Target, a Kelch repeat and BTB domain-containing protein from *Anaeramoeba ignava* (possibly one domain of it): MKRIYLNENENEKDFIIERKEKQYKFPKLILIMRSELYRGMFLSVTEDTSNKVTDYSELSNKSFQILEYWIYSNQIKKGIKITKEIINELERGIDYFQLNQTNPNLFDLLIKKFNNQNQN

Starting binder, a 63-residue minibinder: MSKFQEAALRLRDAVKDPDKYQEFFDLVIESHDGVYNGLYSKEEEKEAKAFLREAEEFLLSLQ

The two are predicted to dock like this:
């Protein structure tokens, strides 16, 4: 319910994060609350015409999708397979985006899910 | 006083305490969902939208 709402109804207020392969839409306020990188970026904008930014984090698309879901939910989507590569990428992503953490934090959630997959 | 008005009054406290910040975030998500799904009375919708606008302005005014 929450993700559908945030992605579909605030087009004029939706902020777009562009990657090579696709665009990801977020409410600006959610990005401000969850990422000091984006809050800092929005502080430097002098005109309200900047509704998109290019993502240079170098995360894989899979890692970014996991991050997208976590940003809204504080969870990792059920059915997602976590690999060591994803964990390493998202550890860098936590630092890159300056993510405001929850309890449990994103890294702890990744490790728990990875271990529950019987080391796959 | 509505929960939206109370939350708006508490924004400065919310940014200082991780647990209060989590509650603030949860209300932001709830407010967006309520407005989208038409779950609010006209008065509540007006207050939810005002809260969301005030929250964004507050967070961008820090420092």
């Amino acid at each position: 319910m929450k993700r559908i709402y945030l992605n579909e109804n605030e087009n004029e207020k939706d902020f777009i994060i562009e990657r090579k392969e696709k665009q990801y839409k977020f409410p600006k306020l959610i990005l401000i609350m969850r990422s000091e990188l984006y809050r800092g970026m929005f502080l430097s904008v002098t005109e309200d015409t900047s509704n998109k930014v290019t993502d240079y984090s170098e995360l894989s698309n899979k890692s970014f999708q996991i991050l997208e879901y976590w940003i809204y939910s504080n969870q990792i989507k059920k059915g997602i397979k976590i690999t060591k590569e994803i964990i390493n990428e998202l550890e860098r992503g936590i630092d890159y985006f300056q993510l405001n953490q929850t309890n449990p934090n994103l890294f702890d959630l990744l490790i728990k899910k990875f271990n529950n997959q019987n080391q796959n | 006083m509505s929960k939206f008005q109370e939350a708006a009054l508490r924004l400065r406290d919310a940014v200082k305490d991780p647990d209060k910040y989590q509650e603030f975030f949860d209300l932001v998500i709830e407010s967006h969902d309520g407005v989208y799904n038409g779950l609010y009375s006209k008065e509540e919708e007006k207050e939810a939208k005002a809260f969301l606008r005030e929250a964004e302005e507050f967070l961008l005014s820090l420092q």

The site on the target combines a greasy patch with a polar rim. Ile4, Leu29, Ile30, Ile32, Met33, Phe42 and Leu43 supply most of the nonpolar surface. Around them lie charged and polar residues, including Lys28, Arg34, Arg39, Glu12 and Asn74.

The binder meets this site with two helices. On helix 2, Tyr21 hydrogen-bonds through its side chain to the backbone of target Met33 and packs on the same residue. Phe24, Phe25, Val28 and Ile29 continue along the greasy patch, and Tyr36 sits against target Asn9. On helix 3, Glu56 forms a salt bridge with target Lys28, while Leu59 and Leu60 cover Ile32, Met33 and Leu43.

Everything here is computed, not measured: a model predicts each complex, and each effect comes from comparing how it scores the interfaces. Whether any of these designs really binds is unknown. Each variant is compared with the reference, the best design so far.

## Variant 1: Y21M

This mutation is strongly disfavored by the calculation, so the reference stays. Tyr21 had packed on target Met33 and hydrogen-bonded to its backbone; Met21 holds no steady contact. The binder also shifts, and Phe24, Phe25 and Ile29 lose contacts with Met33 or Ile30. Met is greasy but has neither a ring nor a hydroxyl, which probably matters here.

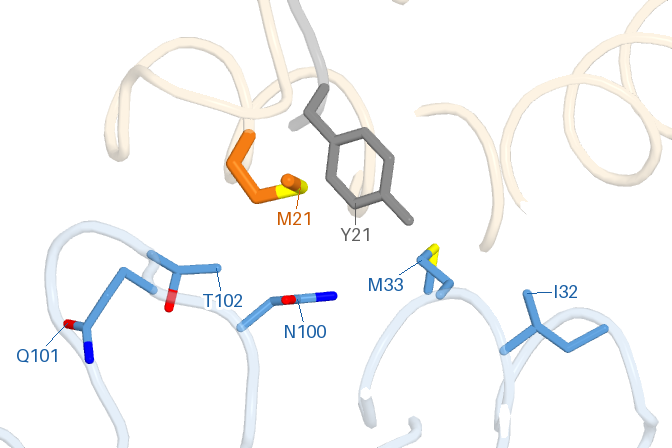
Y21M in close-up, with the old side chain in gray, the new one in orange, and target Ile32, Met33, Asn100, Gln101 and Thr102 in blue. The close-ups each come from a single predicted structure, whose polar contacts are dashed; the text goes by what most predictions agree on, which may be fewer bonds.

## Variant 2: L60R

Far inferior by the score, this variant is not carried forward. Leu60, on helix 3, packs on target Ile32 and Leu43. With Arg there, the model gives no dependable placement, so new contacts cannot be read. A likely problem is putting a positive charge against a nonpolar surface.

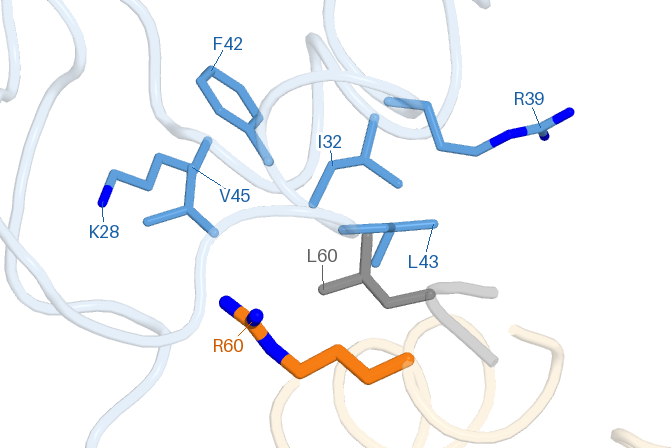
L60R in close-up, with target Lys28, Ile32, Arg39, Phe42, Leu43 and Val45.

## Variant 3: Y21E and E56V

The modelled interaction gets weaker with this pair, and the reference is unchanged. Glu21 loses Tyr21's contacts with Met33 and makes only slight contact with target Leu43. Val56 gives up the salt bridge with Lys28 and rests on Tyr5 and Leu29 instead. The binder sits differently overall, so the harm cannot be assigned to either mutation.

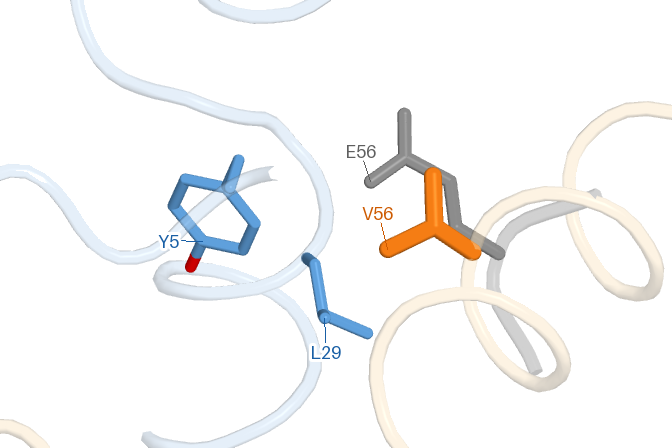
E56V in close-up, the old binder laid onto the new pose, with target Tyr5 and Leu29.

## Variant 4: F24Y and L60M

The calculation strongly disfavors this pair, and the reference stays in place. Phe24 packs on target Met33, and Leu60 on Ile32 and Leu43. The predicted placement is too uncertain to show what replaces those contacts. Tyr adds a hydroxyl at a greasy contact, which may be unwelcome, but the two mutations are not separated.

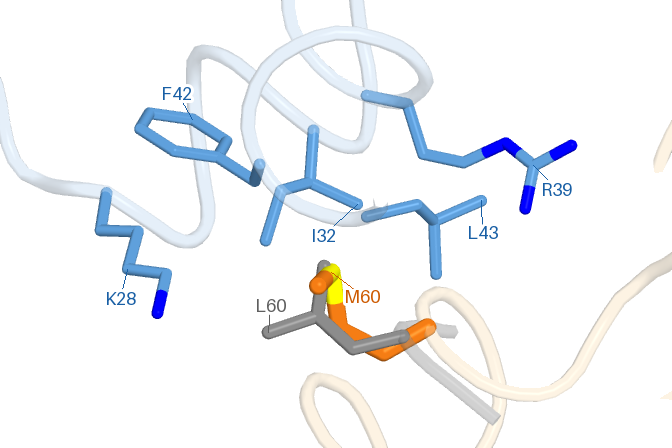
L60M in close-up, with target Lys28, Ile32, Arg39, Phe42 and Leu43.

## Variant 5: H32L and D33E

This pair is superior by the score and becomes the new reference. His32, near the end of helix 2, only brushed target Tyr5 and Pro27; Leu32 packs on Ile4, Pro27 and Ile30. Asp33 had no steady contact, whereas Glu33 packs on Ile4. A nonpolar side chain at 32 suits these greasy neighbors, and Glu's extra length may help at 33. The credit remains shared.

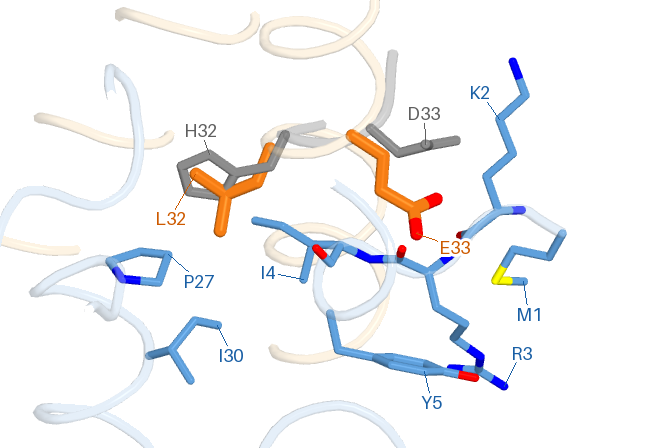
H32L and D33E in close-up, with target Met1, Lys2, Arg3, Ile4, Tyr5, Pro27 and Ile30.

## Variant 6: E33D and L60R

The score is essentially unchanged, so the reference is kept. Asp33 retreats to slight contact with target Arg3 and Ile4. Arg60 still packs on Ile32 and Leu43, and its side chain hydrogen-bonds to the backbone of Phe42. That bond may offset the cost of placing a charge here. Elsewhere, Ile29 gains Lys2 and Tyr36 gains a backbone hydrogen bond to Asn9, while Glu56 loses Ile32.

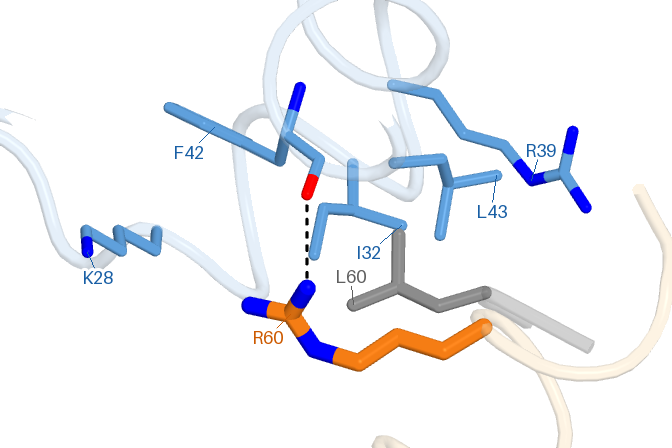
L60R in close-up, with target Lys28, Ile32, Arg39, Phe42 and Leu43.

## Variant 7: Y36F and E56Y

By the score this pair is far inferior, and the reference holds. In the reference, Tyr36 packs on target Ile4 and Glu12, and its side chain hydrogen-bonds to the backbone of Glu12 and Lys13. Glu56 packs on Ile32. Phe cannot make Tyr's hydrogen bonds, and Tyr56 removes a negative charge near Lys28. With no reliable placement for the variant, the two effects cannot be untangled.

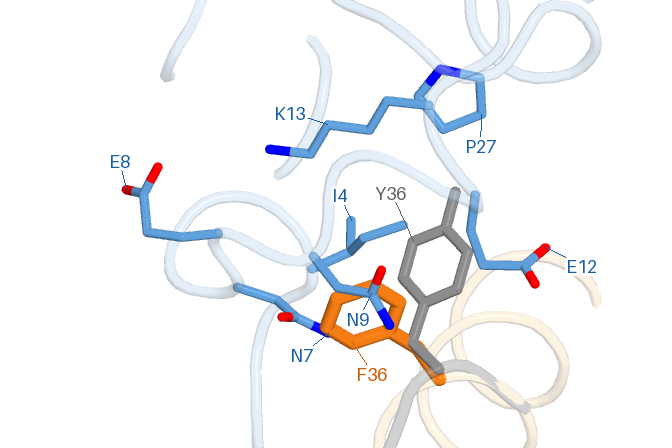
Y36F in close-up, the variant laid onto the earlier design's pose, with target Ile4, Asn7, Glu8, Asn9, Glu12, Lys13 and Pro27.

## Variant 8: Y21R

The modelled interaction gets much weaker, and the reference does not change. Tyr21 again starts with its packing and side-chain hydrogen bond at target Met33. Arg brings charge but no aromatic ring, a plausible mismatch with Met33. The model does not settle on where Arg21 goes.

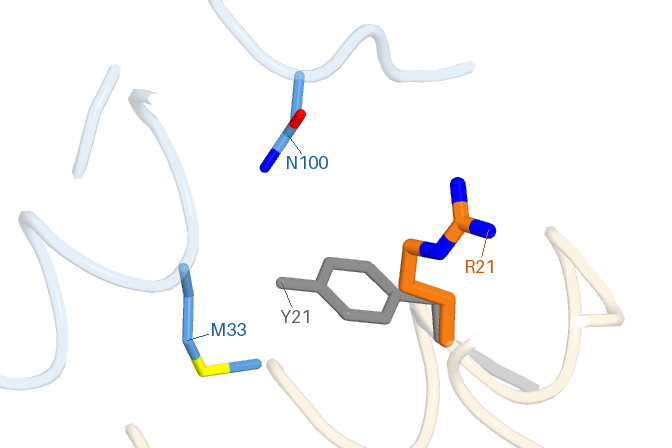
Y21R in close-up, the variant laid onto the earlier design's pose, with target Met33 and Asn100.

## Variant 9: E33L and E56L

Strongly disfavored by the calculation, this pair leaves the reference as it was. Leu33 loses Glu33's packing on target Ile4 and only grazes Tyr5. Leu56 moves from Ile32 to Leu29. Both mutations remove a negative charge, which may contribute, but their effects are not isolated.

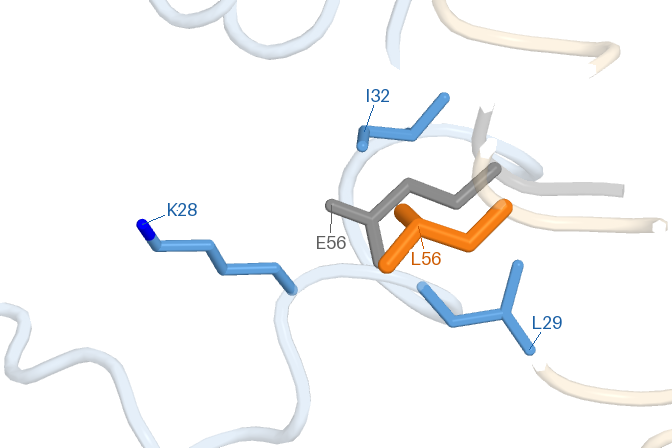
E56L in close-up, with target Lys28, Leu29 and Ile32.

## Variant 10: E56I

This single mutation is far inferior by the score, and the reference stays. Glu56 packs on target Ile32, and the variant yields no trustworthy new contacts. Losing the negative charge near Lys28 is a possible reason. It is only partial support, since the starting design's salt bridge to Lys28 is not among the current reference's contacts.

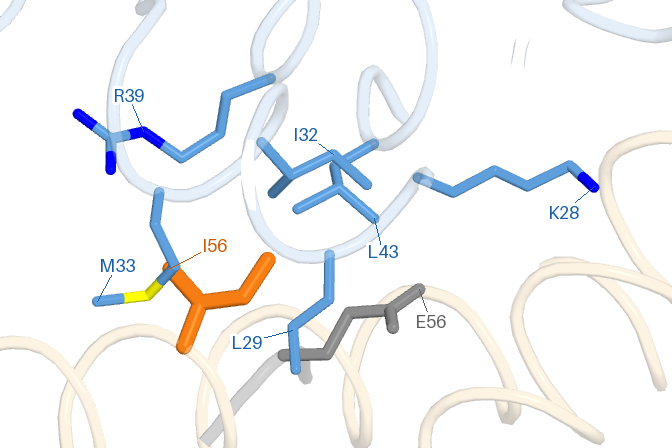
E56I in close-up, with target Lys28, Leu29, Ile32, Met33, Arg39 and Leu43.

## Variant 11: A55R

The calculation strongly disfavors A55R, so the reference is retained. Ala55, on helix 3, packs on target Leu29. Arg is much larger and charged, so it probably fits poorly against that greasy residue. Its own position is not predicted with confidence.

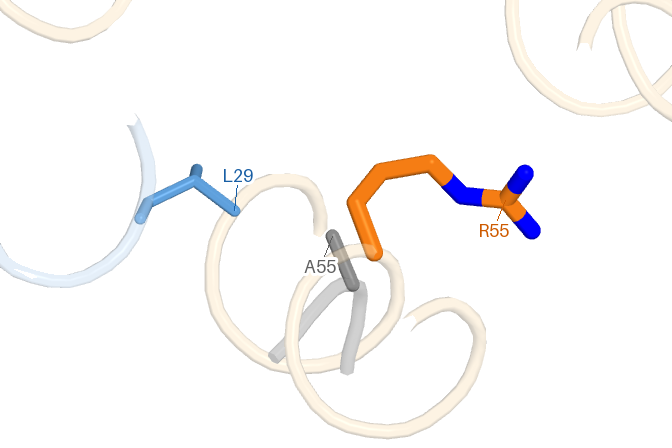
A55R in close-up, with target Leu29.

## Variant 12: L32H and E33F

The modelled interaction gets much weaker, and the reference stands. His32, the starting residue, keeps target Pro27 but loses Ile4 and Ile30. Phe33 makes only light contact with Ile4 and Glu12, where Glu33 had packed on Ile4. The loss of nonpolar contact at 32 fits the result, though Phe33 may share the blame.

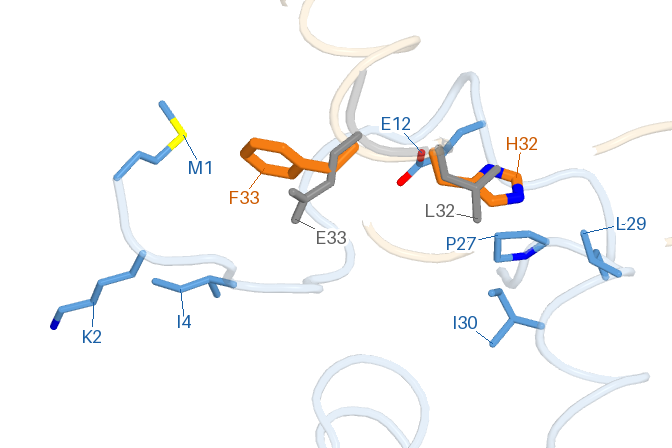
L32H and E33F in close-up, with target Met1, Lys2, Ile4, Glu12, Pro27, Leu29 and Ile30.

## Variant 13: L32M and E56D

This pair is far inferior by the score and is set aside. Leu32 packs on target Ile4, Pro27 and Ile30, and Glu56 on Ile32. Met stays nonpolar and Asp keeps the negative charge, so broad chemistry alone does not explain the drop. Asp's shorter reach may matter, but the predicted placement is too unsure to tell.

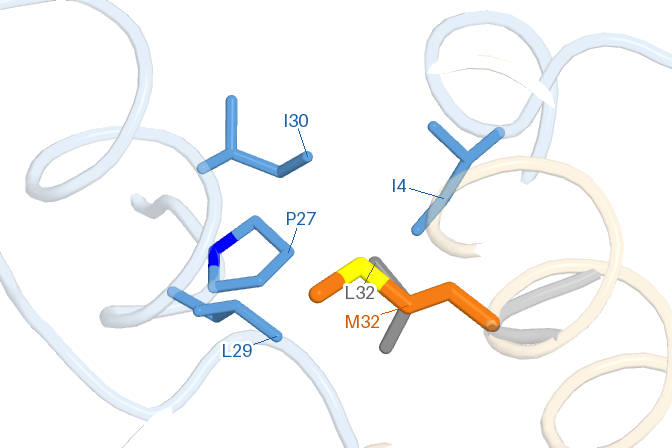
L32M in close-up, the variant laid onto the earlier design's pose, with target Ile4, Pro27, Leu29 and Ile30.

## Variant 14: Q22Y and V28Y

Strongly disfavored by the calculation, these mutations are not kept. Gln22 hydrogen-bonds to target Asn74, while Val28 packs on Leu29 and Met33. Tyr is far bulkier than Val and may crowd that contact. No firm placement emerges, and the contribution of each mutation stays unknown.

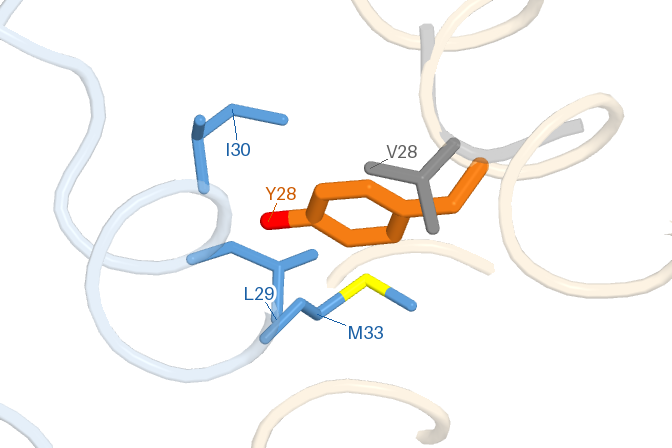
V28Y in close-up, the variant laid onto the earlier design's pose, with target Leu29, Ile30 and Met33.

## Variant 15: L62Y

L62Y leaves the score about where it was, and the reference is not replaced. Residue 62 lies in the loop after helix 3 and uses its backbone to hydrogen-bond to target Arg39. Tyr62 keeps that bond. Because the side chain is not what makes it, the small effect is unsurprising.

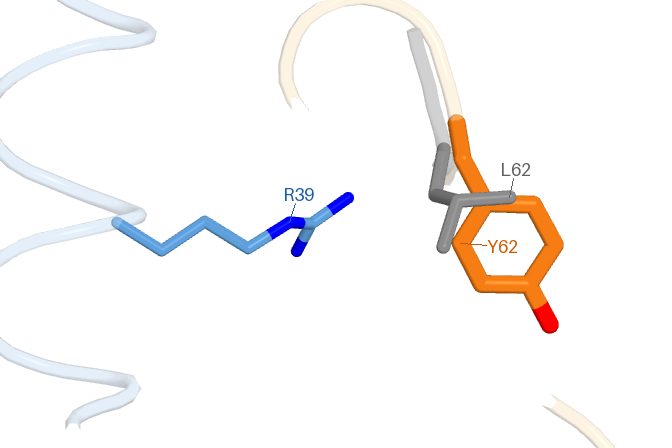
L62Y in close-up, with target Arg39.

## Variant 16: Y36W and L60M

This pair is favored by the calculation and becomes the new reference. Met60 keeps target Ile32 and Leu43 and adds Phe42, a good match for a flexible, nonpolar side chain. Trp36 packs on Glu12 but gives up Tyr36's contact with Ile4 and its hydrogen bonds to the backbone of Glu12 and Lys13. The contacts therefore do not show whether Trp36 helps, and the gain belongs to the pair.

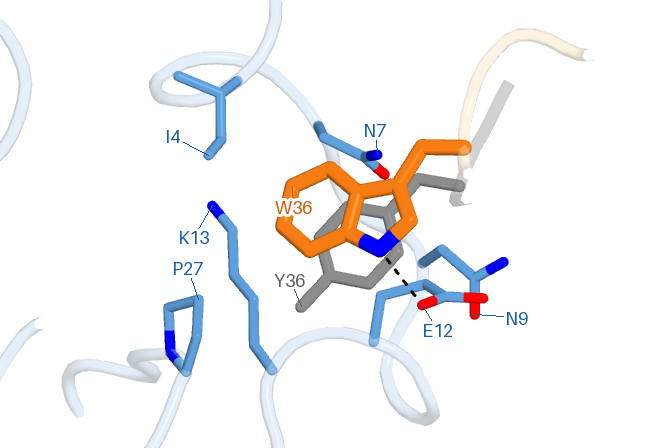
Y36W in close-up, with target Ile4, Asn7, Asn9, Glu12, Lys13 and Pro27.

## Variant 17: Y21R

Tested on the new reference, Y21R is again far inferior by the score, and the reference remains. Tyr21 had the same packing and side-chain hydrogen bond at target Met33. Arg21 once more has no dependable placement. The mismatch suggested earlier, charge in place of an aromatic ring, remains plausible.

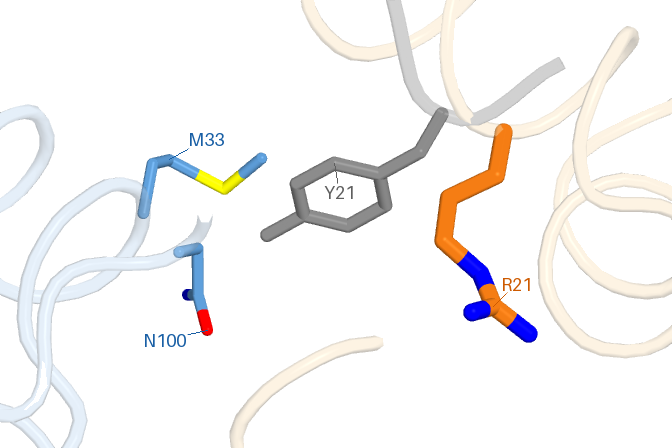
Y21R in close-up, with target Met33 and Asn100.

## Variant 18: F24W and L59F

The modelled interaction gets much weaker, and the reference is kept. Trp24 still packs on target Met33, and Phe59 retains Ile32, Met33 and the backbone hydrogen bond to Arg39. The binder shifts, however, and Tyr21 trades both its Met33 contacts for Asn74. Phe25 swaps Ile30 for Ser73, and Gln22 hydrogen-bonds to Ser73's backbone. The larger rings may force this shift, but neither is tested alone.

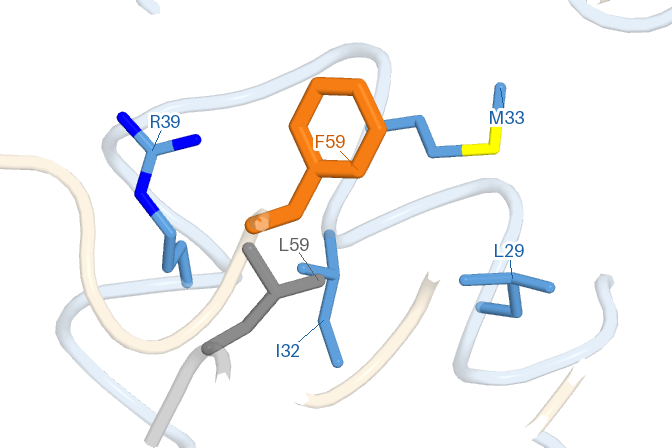
L59F in close-up, with target Leu29, Ile32, Met33 and Arg39.

## Variant 19: Q22E

Superior by the score, Q22E becomes the new reference. Gln22 only skimmed target Asn74 and Thr102. Glu22 packs on Asn74 and forms a salt bridge with Arg34, where opposite charges offer a natural explanation for the gain. Glu33 also picks up a side-chain hydrogen bond to the backbone of Ile4. As a single mutation, Q22E earns the credit alone.

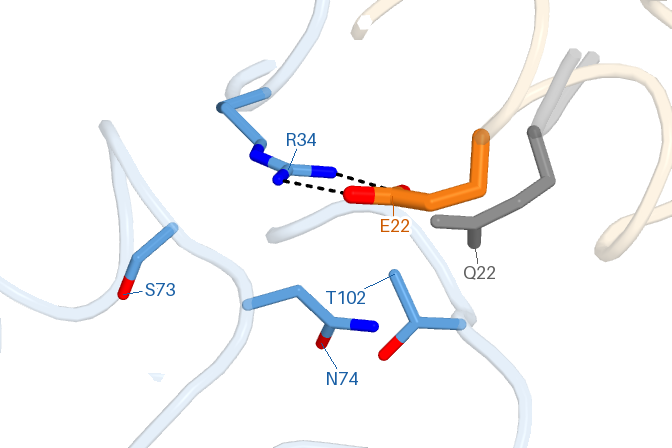
Q22E in close-up, with target Arg34, Ser73, Asn74 and Thr102.

## The overall best

The best design is the last reference, carrying Q22E, H32L, D33E, Y36W and L60M. The calculation favors it strongly over the starting binder, and its predicted interface is confident.

Final binder: MSKFQEAALRLRDAVKDPDKYEEFFDLVIESLEGVWNGLYSKEEEKEAKAFLREAEEFLMSLQ

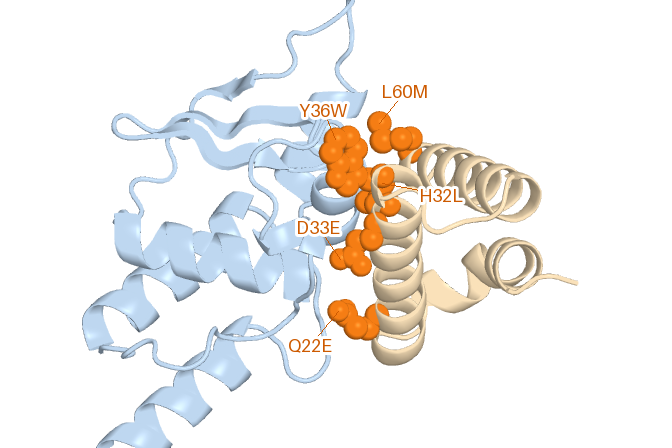
The whole final complex, with the target in pale blue, the binder in pale orange, and the side chains that differ from the start as orange spheres.

## What this target wants from a binder

The predictions favor a mostly nonpolar helix 2 with polar groups at chosen points. Tyr21 is the clearest anchor: Met and Arg each fail there alone, and Glu fails as part of a pair. Position 22 favors Glu, facing target Arg34. Phe24, Phe25, Val28 and Ile29 cover the greasy patch; changes at 24 and 28 fare badly, but only in pairs, and 25 and 29 are untested.

Leu32 suits Ile4 and Pro27, and Glu33 can reach Ile4's backbone, though both arrived together. Asp33 is tolerated alongside L60R. Trp36 is acceptable beside Met60, with its own contribution unresolved.

On helix 3, the predictions favor keeping Glu56: Ile fails alone, and every other replacement fails in a pair. Small Ala55 is preferable to Arg. Leu59 serves Ile32 and Met33, and position 60 favors a nonpolar side chain. Met does well there with Trp36 but not with Tyr24, and Arg's effect depends on the surrounding design. Position 62 is forgiving, at least toward Tyr, because its backbone makes the contact with Arg39.

The changes to avoid are those that displace Tyr21, strip the charge from position 56, or press bulk or charge into the greasy center without a compensating partner.